# Reading a nanobody interface, one swap at a time

The target is an archaeal transcription regulator TrmB N-terminal domain-containing protein.

Target sequence: MDSKIENDLISEIHLNPIQTKVYLLVTCYGKMTPQTISEKLKISLDDAHTAAKDLMNLGAFIDISETEFEAMHPRFTVVNMYRRMCERENIEFKRNKIVDSIGVILEKPYDDARTK

Starting nanobody, numbered sequentially along the chain: DVQLVESGGGLVQAGGSLRLSCAASGFTLDDYDLYWGRQAPGKGREWVSGIQDDEDIIAYASSVKGRFTISRDNAKNTLYLQMNNLKPEDTALYYCARQGLDPTKYKDIHYWGQGTQVTVSS

This is the structural model for those sequences.
């Protein structure tokens, strides 16, 4: 993953590092179980599951079954997560060009993973 | 109480069009980001389209882009999905959902309606 995108997700949206890696993994590679996330990122199953649930609450993921999570489109999800960070932290929401650009960059890998 | 009620589904031939409606009660649509999902028989749920509360961000799943249009009418408290050039693979139960911006309600972010069935015959 591009480290600039990871850094921007942390600095602009205030994701923690595990949430950032899980968000990028599912966005760029397609729907996954927590088990697959755990294996691919070399993190505990608990940490994978917690991050996936957190990303649902942040407006990035949906549960597509009892065992699988999917990311919504990144042009949508980065703005969702940013807006929720603003609301949570009492920051006036305004469109953030850095955040929007993440969504644009992620659009192609998101689509490529889902058009096969 | 909070409710989302989908309507407008039905049987349609391939190439046809349908317009789905999602009537909201118990809350004001313009406080929430909204989306449509669907679930085909024997498949998991699929995110179809979303619209932000300011309508500047609209997104579609690749499988429907160019054929489906999401919109809302805040005065009628209703979300819409215009579906054109329907294909048999669009056959599914379609449901709307809200996603709120209120931090005290984060854990209720996937409030799903009952759904409306769309069946596309070849």
């Amino acid at each position: 993953m591009d480290s600039k995108i990871e850094n921007d997700l942390i600095s602009e949206i205030h994701l923690n590092p595990i949430q950032t890696k899980v968000y990028l993994l599912v966005t760029c590679y397609g729907k996954m179980t927590p088990q697959t996330i755990s294996e691919k990122l070399k993190i505990s199953l608990d940490d994978a599951h917690t991050a996936a649930k957190d990303l649902m609450n942040l407006g990035a993921f949906i549960d597509i079954s009892e065992t699988e999570f999917e990311a919504m489109h990144p042009r949508f999800t980065v703005v969702n997560m940013y807006r929720r960070m603003c609301e949570r932290e009492n920051i006036e929401f305004k469109r953030n060009k850095i955040v929007d650009s993440i969504g644009v960059i992620l659009e192609k890998p998101y689509d490529d993973a889902r058009t096969k | 109480d909070v409710q989302l009620v989908e309507s407008g589904g039905g049987l349609v031939q391939a190439g046809g069009s349908l317009r789905l409606s999602c009537a909201a009660s118990g809350f004001t649509l313009d406080d929430y980001d909204l989306y449509w999902g669907r679930q085909a028989p024997g498949k998991g749920r699929e995110w179809v389209s979303g619209i932000q509360d300011d309508e500047d961000i609209i997104a579609y799943a690749s499988s429907v882009k160019g054929r489906f249009t999401i919109s809302r009418d805040n005065a009628k408290n209703t979300l819409y999905l215009q579906m054109n050039n329907l294909k048999p693979e669009d056959t599914a139960l379609y449901y709307c959902a809200r996603q709120g911006l209120d931090p005290t309600k984060y854990k209720d972010i996937h409030y799903w309606g009952q759904g409306t069935q769309v069946t596309v015959s070849s």

Every structure and outcome here is a computational prediction, and none has been checked by experiment.

## Round 1: I57D

Swapping I57 in the binder's CDR2 for aspartate weakens the modelled interaction. The isoleucine rests against target F76 and V79, whereas aspartate instead forms a salt bridge with target R95. The new charge pair apparently cannot repay the lost hydrophobic contact. The starting design remains the reference, meaning the best design so far.

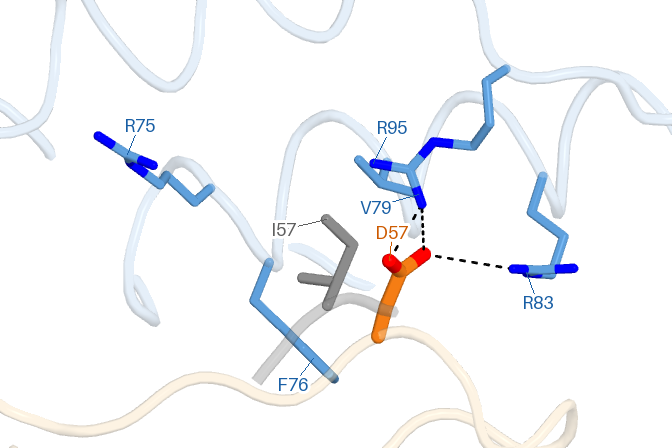
Binder swap I57D, with the old side chain in gray, the new one in orange, and target R75, F76, V79, R83 and R95 in blue. Throughout, dashed lines are the polar contacts of just the one model drawn; only those that persist from model to model count as bonds in the text.

## Round 2: Q99L

With Q99L in CDR3, the modelled interface improves greatly. Glutamine contacts target G59; leucine keeps that contact, adds target F76 and hydrogen-bonds through its backbone to target R84. Binder H110 also trades contact with target I62 for a hydrogen bond to the backbone of target M56. A nonpolar side chain probably suits the aromatic F76 better than a polar amide does. This design becomes the reference.

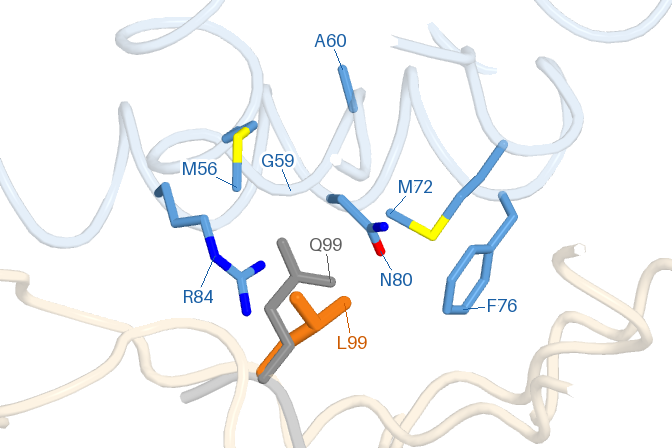
Binder swap Q99L among target residues including G59, F76 and R84.

## Round 3: I109A

The CDR3 swap I109A is predicted to be very harmful. Isoleucine lies against target N57, while the much shorter alanine holds no lasting contact. Binder D33 and L99 also lose their bonds to target R84, and binder L101 leaves target R83, suggesting that I109 helps position the whole loop.

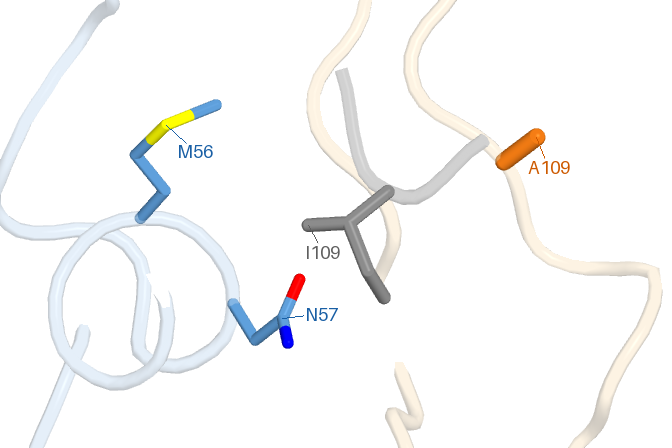
Binder swap I109A beside target M56 and N57.

## Round 4: H110W

The modelled interface deteriorates when H110 in CDR3 becomes tryptophan. Histidine hydrogen-bonds to the backbone of target M56 and F61; the larger ring instead settles against target I62 and M72. Other contacts rearrange, and binder D33 loses its salt bridge to target R84. Added bulk seems a poor substitute for well-placed hydrogen bonds.

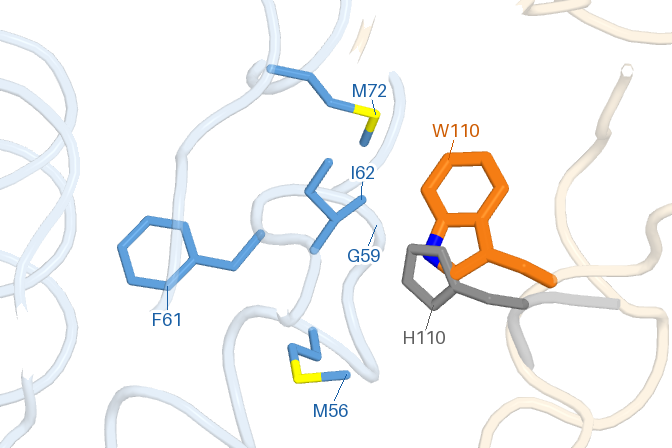
Binder swap H110W with target M56, G59, F61, I62 and M72.

## Round 5: Y32D

Y32D, in CDR1, leaves the modelled interaction essentially unchanged. Neither side chain contacts the target consistently, which may explain why so different a residue is tolerated despite some shifts in nearby packing. The reference keeps Y32.

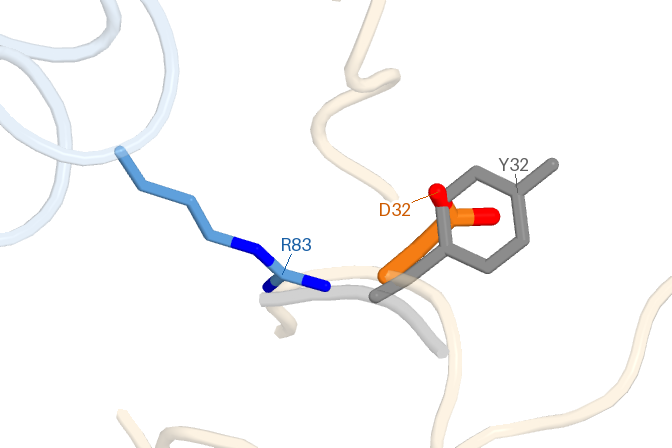
Binder swap Y32D near target R83.

## Round 6: G100Q

Replacing G100 in CDR3 with glutamine is predicted to be harmful. Its backbone hydrogen bond to target R84 survives, but the side chain adds no contact. Meanwhile binder D33 loses its salt bridge to R84, and binder L99 leaves target F76. Glycine may permit a loop shape that a larger residue disturbs.

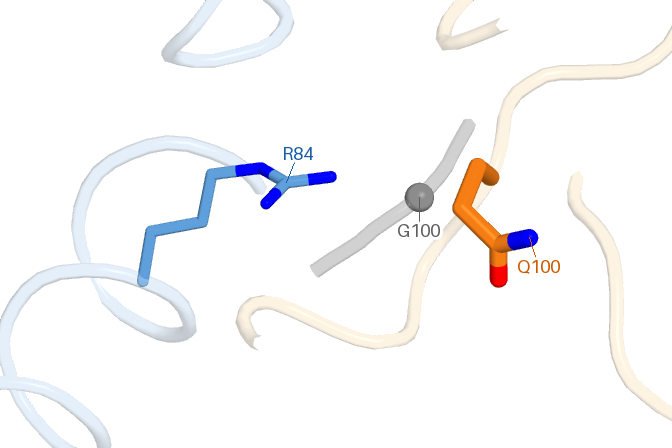
Binder swap G100Q next to target R84.

## Round 7: Y35V

The modelled interaction gets much weaker with Y35V in CDR1. Tyrosine presses against target M72, which valine only grazes. The binder's framework suffers too: R45 loses its backbone hydrogen bond with target I64, and W47 loses contact with target F76. The large ring probably fills space that keeps these neighbours seated.

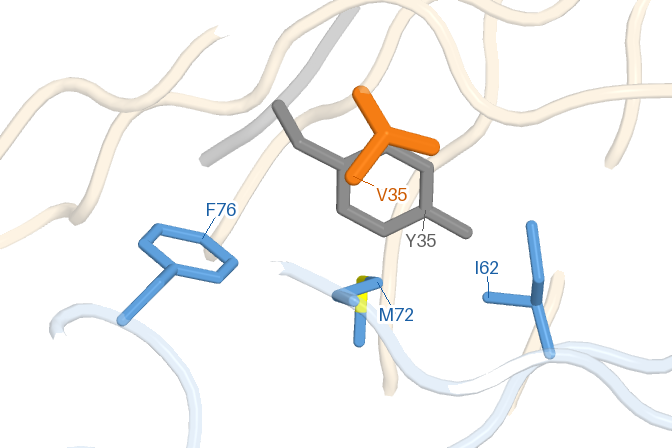
Binder swap Y35V with target I62, M72 and F76.

## Round 8: I109Q

Changing I109 in CDR3 to glutamine makes the modelled interface deteriorate. Contact with target N57 disappears, as do the hydrogen bonds from binder L99 to target R84 and from binder H110 to target M56. Since glutamine and alanine both fall short, isoleucine's branched, nonpolar shape likely matters beyond its length.

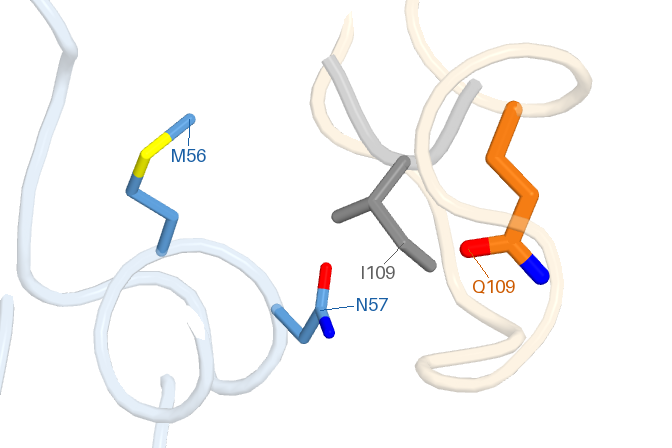
Binder swap I109Q beside target M56 and N57.

## Round 9: P103M

P103M in CDR3 is predicted to be harmless, though it brings no clear gain. Proline only brushes target N57, while methionine lies against it. An extra contact need not make a better design, and the reference keeps P103.

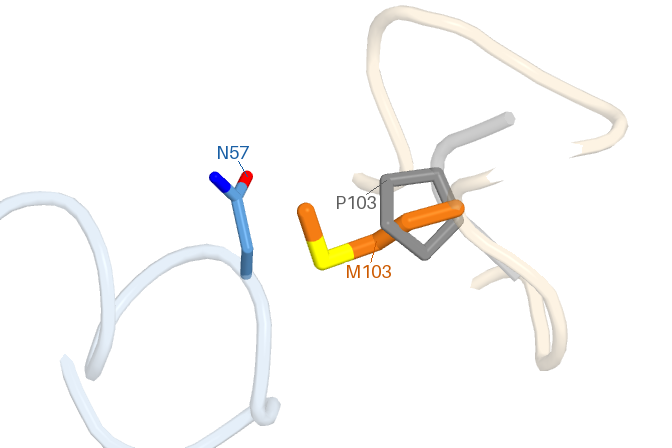
Binder swap P103M near target N57.

## Round 10: L34T

With L34T in CDR1, the modelled interface deteriorates sharply. Both residues scarcely reach target F76, so direct contact does not explain the result. Binder D33 and L99 lose their bonds to target R84, and binder H110 its bond to target M56. Leucine may support the binding loops from within the nanobody's core.

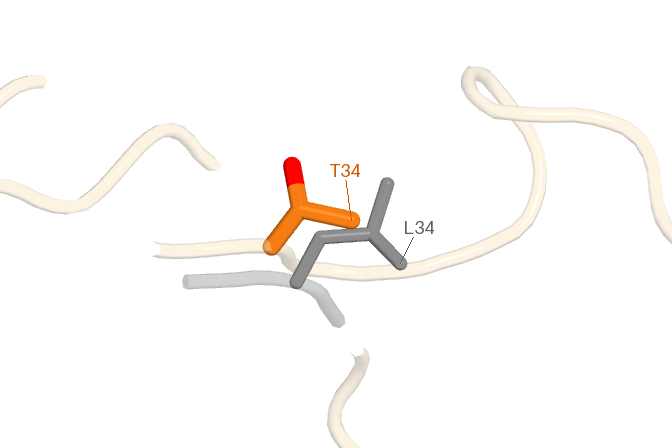
Binder swap L34T, with no target residue close enough to be drawn.

## Round 11: G100E

Glutamate in place of G100 in CDR3 makes the modelled interaction weaker. Its backbone still bonds to target R84, and binder P103, K105 and Y106 gain contacts, but binder D33 and L99 lose their bonds to R84. Neutral glutamine is also unfavorable here, so the likely problem is accommodating a side chain, more than its charge.

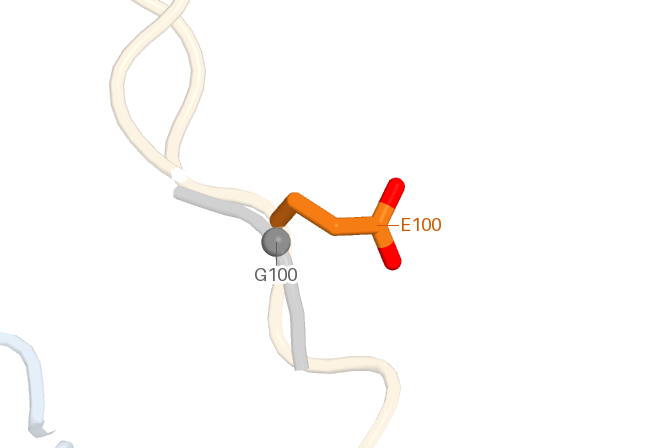
Binder swap G100E, with no target residue near enough to appear.

## Round 12: L99I

The CDR3 swap L99I makes no appreciable difference to the modelled interface. Isoleucine retains the contact with target F76 and the backbone hydrogen bond to target R84, while leaning on R84 in place of target G59. Either branched hydrophobic residue seems to serve. L99 stays in the reference.

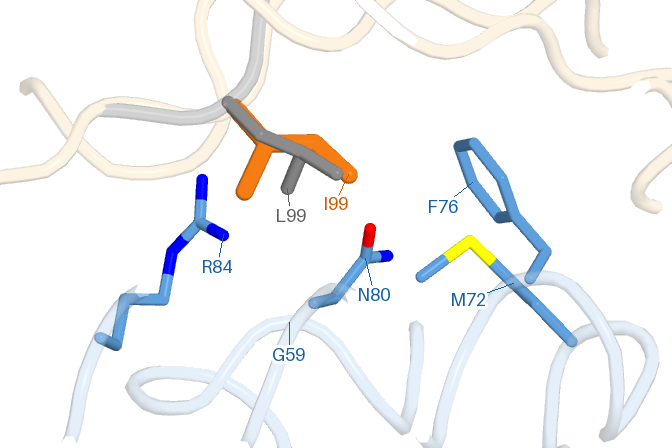
Binder swap L99I with target G59, M72, F76, N80 and R84.

## Round 13: L101D

L101D, also in CDR3, is predicted to be harmful. Leucine nestles against target R83, R84 and E87, whose charged side chains also offer nonpolar carbon stems. Aspartate gives up that packing and puts a negative charge near E87, and binder D33 and L99 lose their bonds to R84. Repulsion and lost packing probably both contribute.

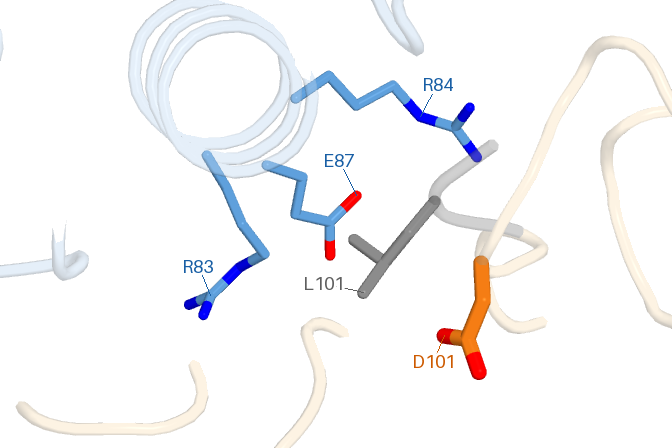
Binder swap L101D with target R83, R84 and E87.

## Round 14: I51M

The modelled interaction holds steady with I51M in CDR2. Both side chains have only glancing contact with target F76, and no other contact changes. This fits a conservative exchange at a position with little direct role in the interface. The swap is not carried forward.

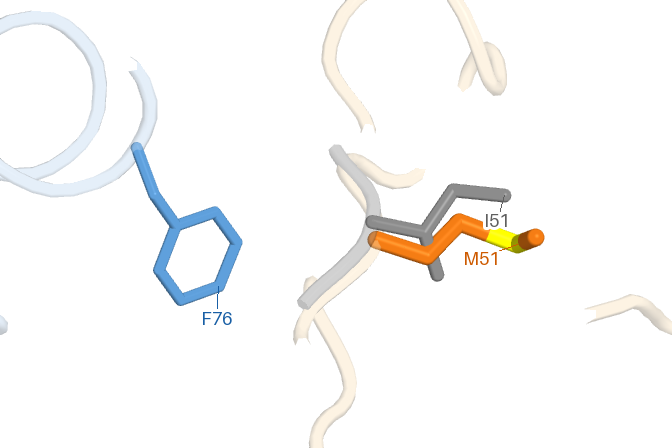
Binder swap I51M near target F76.

## Round 15: A59R

When A59 in CDR2 becomes arginine, the modelled interaction gets far weaker. Alanine fits against target H73. Arginine keeps that contact and reaches target R75, bringing positive charges together. Binder K65 also loses its salt bridge to target E107. Repulsion and crowding are both plausible causes.

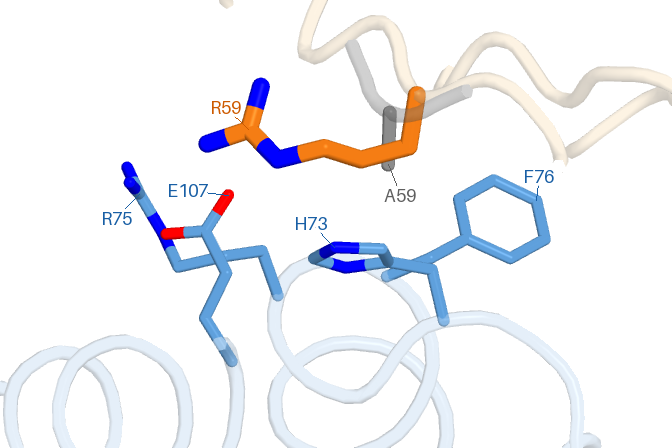
Binder swap A59R with target H73, R75, F76 and E107.

## Round 16: D54L

D54L in CDR2 is predicted to be helpful. Although D54 pairs with target R83 in the starting design, in the reference it merely skims target F93. Leucine sits against target F93 and K94, and binder P103 gains contact with target N57. The aromatic ring and the lysine's carbon chain likely favor a nonpolar partner. This design becomes the reference.

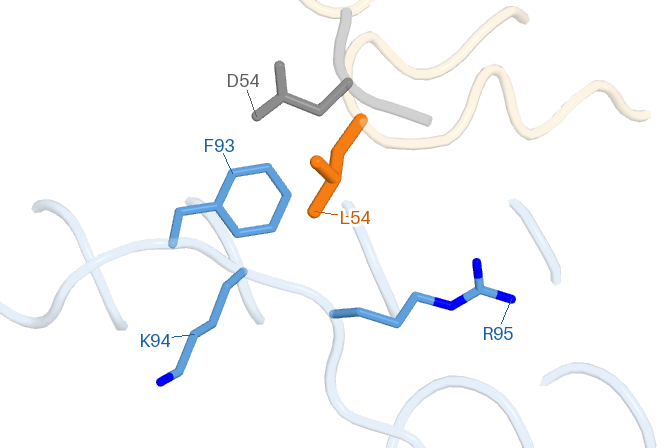
Binder swap D54L with target F93, K94 and R95.

## The final design

The best design carries Q99L and D54L, and its modelled interface is confidently predicted and greatly improved over the start.

Final sequence: DVQLVESGGGLVQAGGSLRLSCAASGFTLDDYDLYWGRQAPGKGREWVSGIQDLEDIIAYASSVKGRFTISRDNAKNTLYLQMNNLKPEDTALYYCARLGLDPTKYKDIHYWGQGTQVTVSS

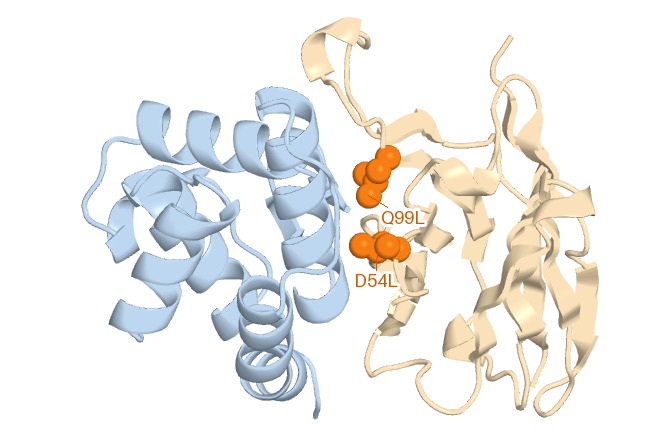
The whole final complex, with the target in pale blue, the binder in pale orange and the swapped side chains L54 and L99 as orange spheres.

## What this target wants from a binder

The predictions favor hydrophobic cover over target M72, H73 and F76, supplied by the binder's aromatic Y35 and W47, small A59, and leucine or isoleucine at 99. They also favor nonpolar side chains at binder 54, against target F93 and K94; at binder 101, against target R83 and E87; and at binder 109, against target N57.

Polar contacts complete the modelled interface. Binder H110 bonds to the backbone of target M56 and F61, and is preferred over tryptophan. Binder D33 pairs with target R83 and R84, binder D53 with target R83, binder E55 with target R95, and framework R45 and K65 with target D63 and E107, respectively. None of these charged binder residues is swapped, so their individual value is unknown.

The predictions argue against a positive charge near target R75, aspartate at binder 57 or 101, and shrinking binder Y35 or I109. They also favor keeping binder G100 and L34, which offer the target little side-chain contact but appear to hold the surrounding loops in place.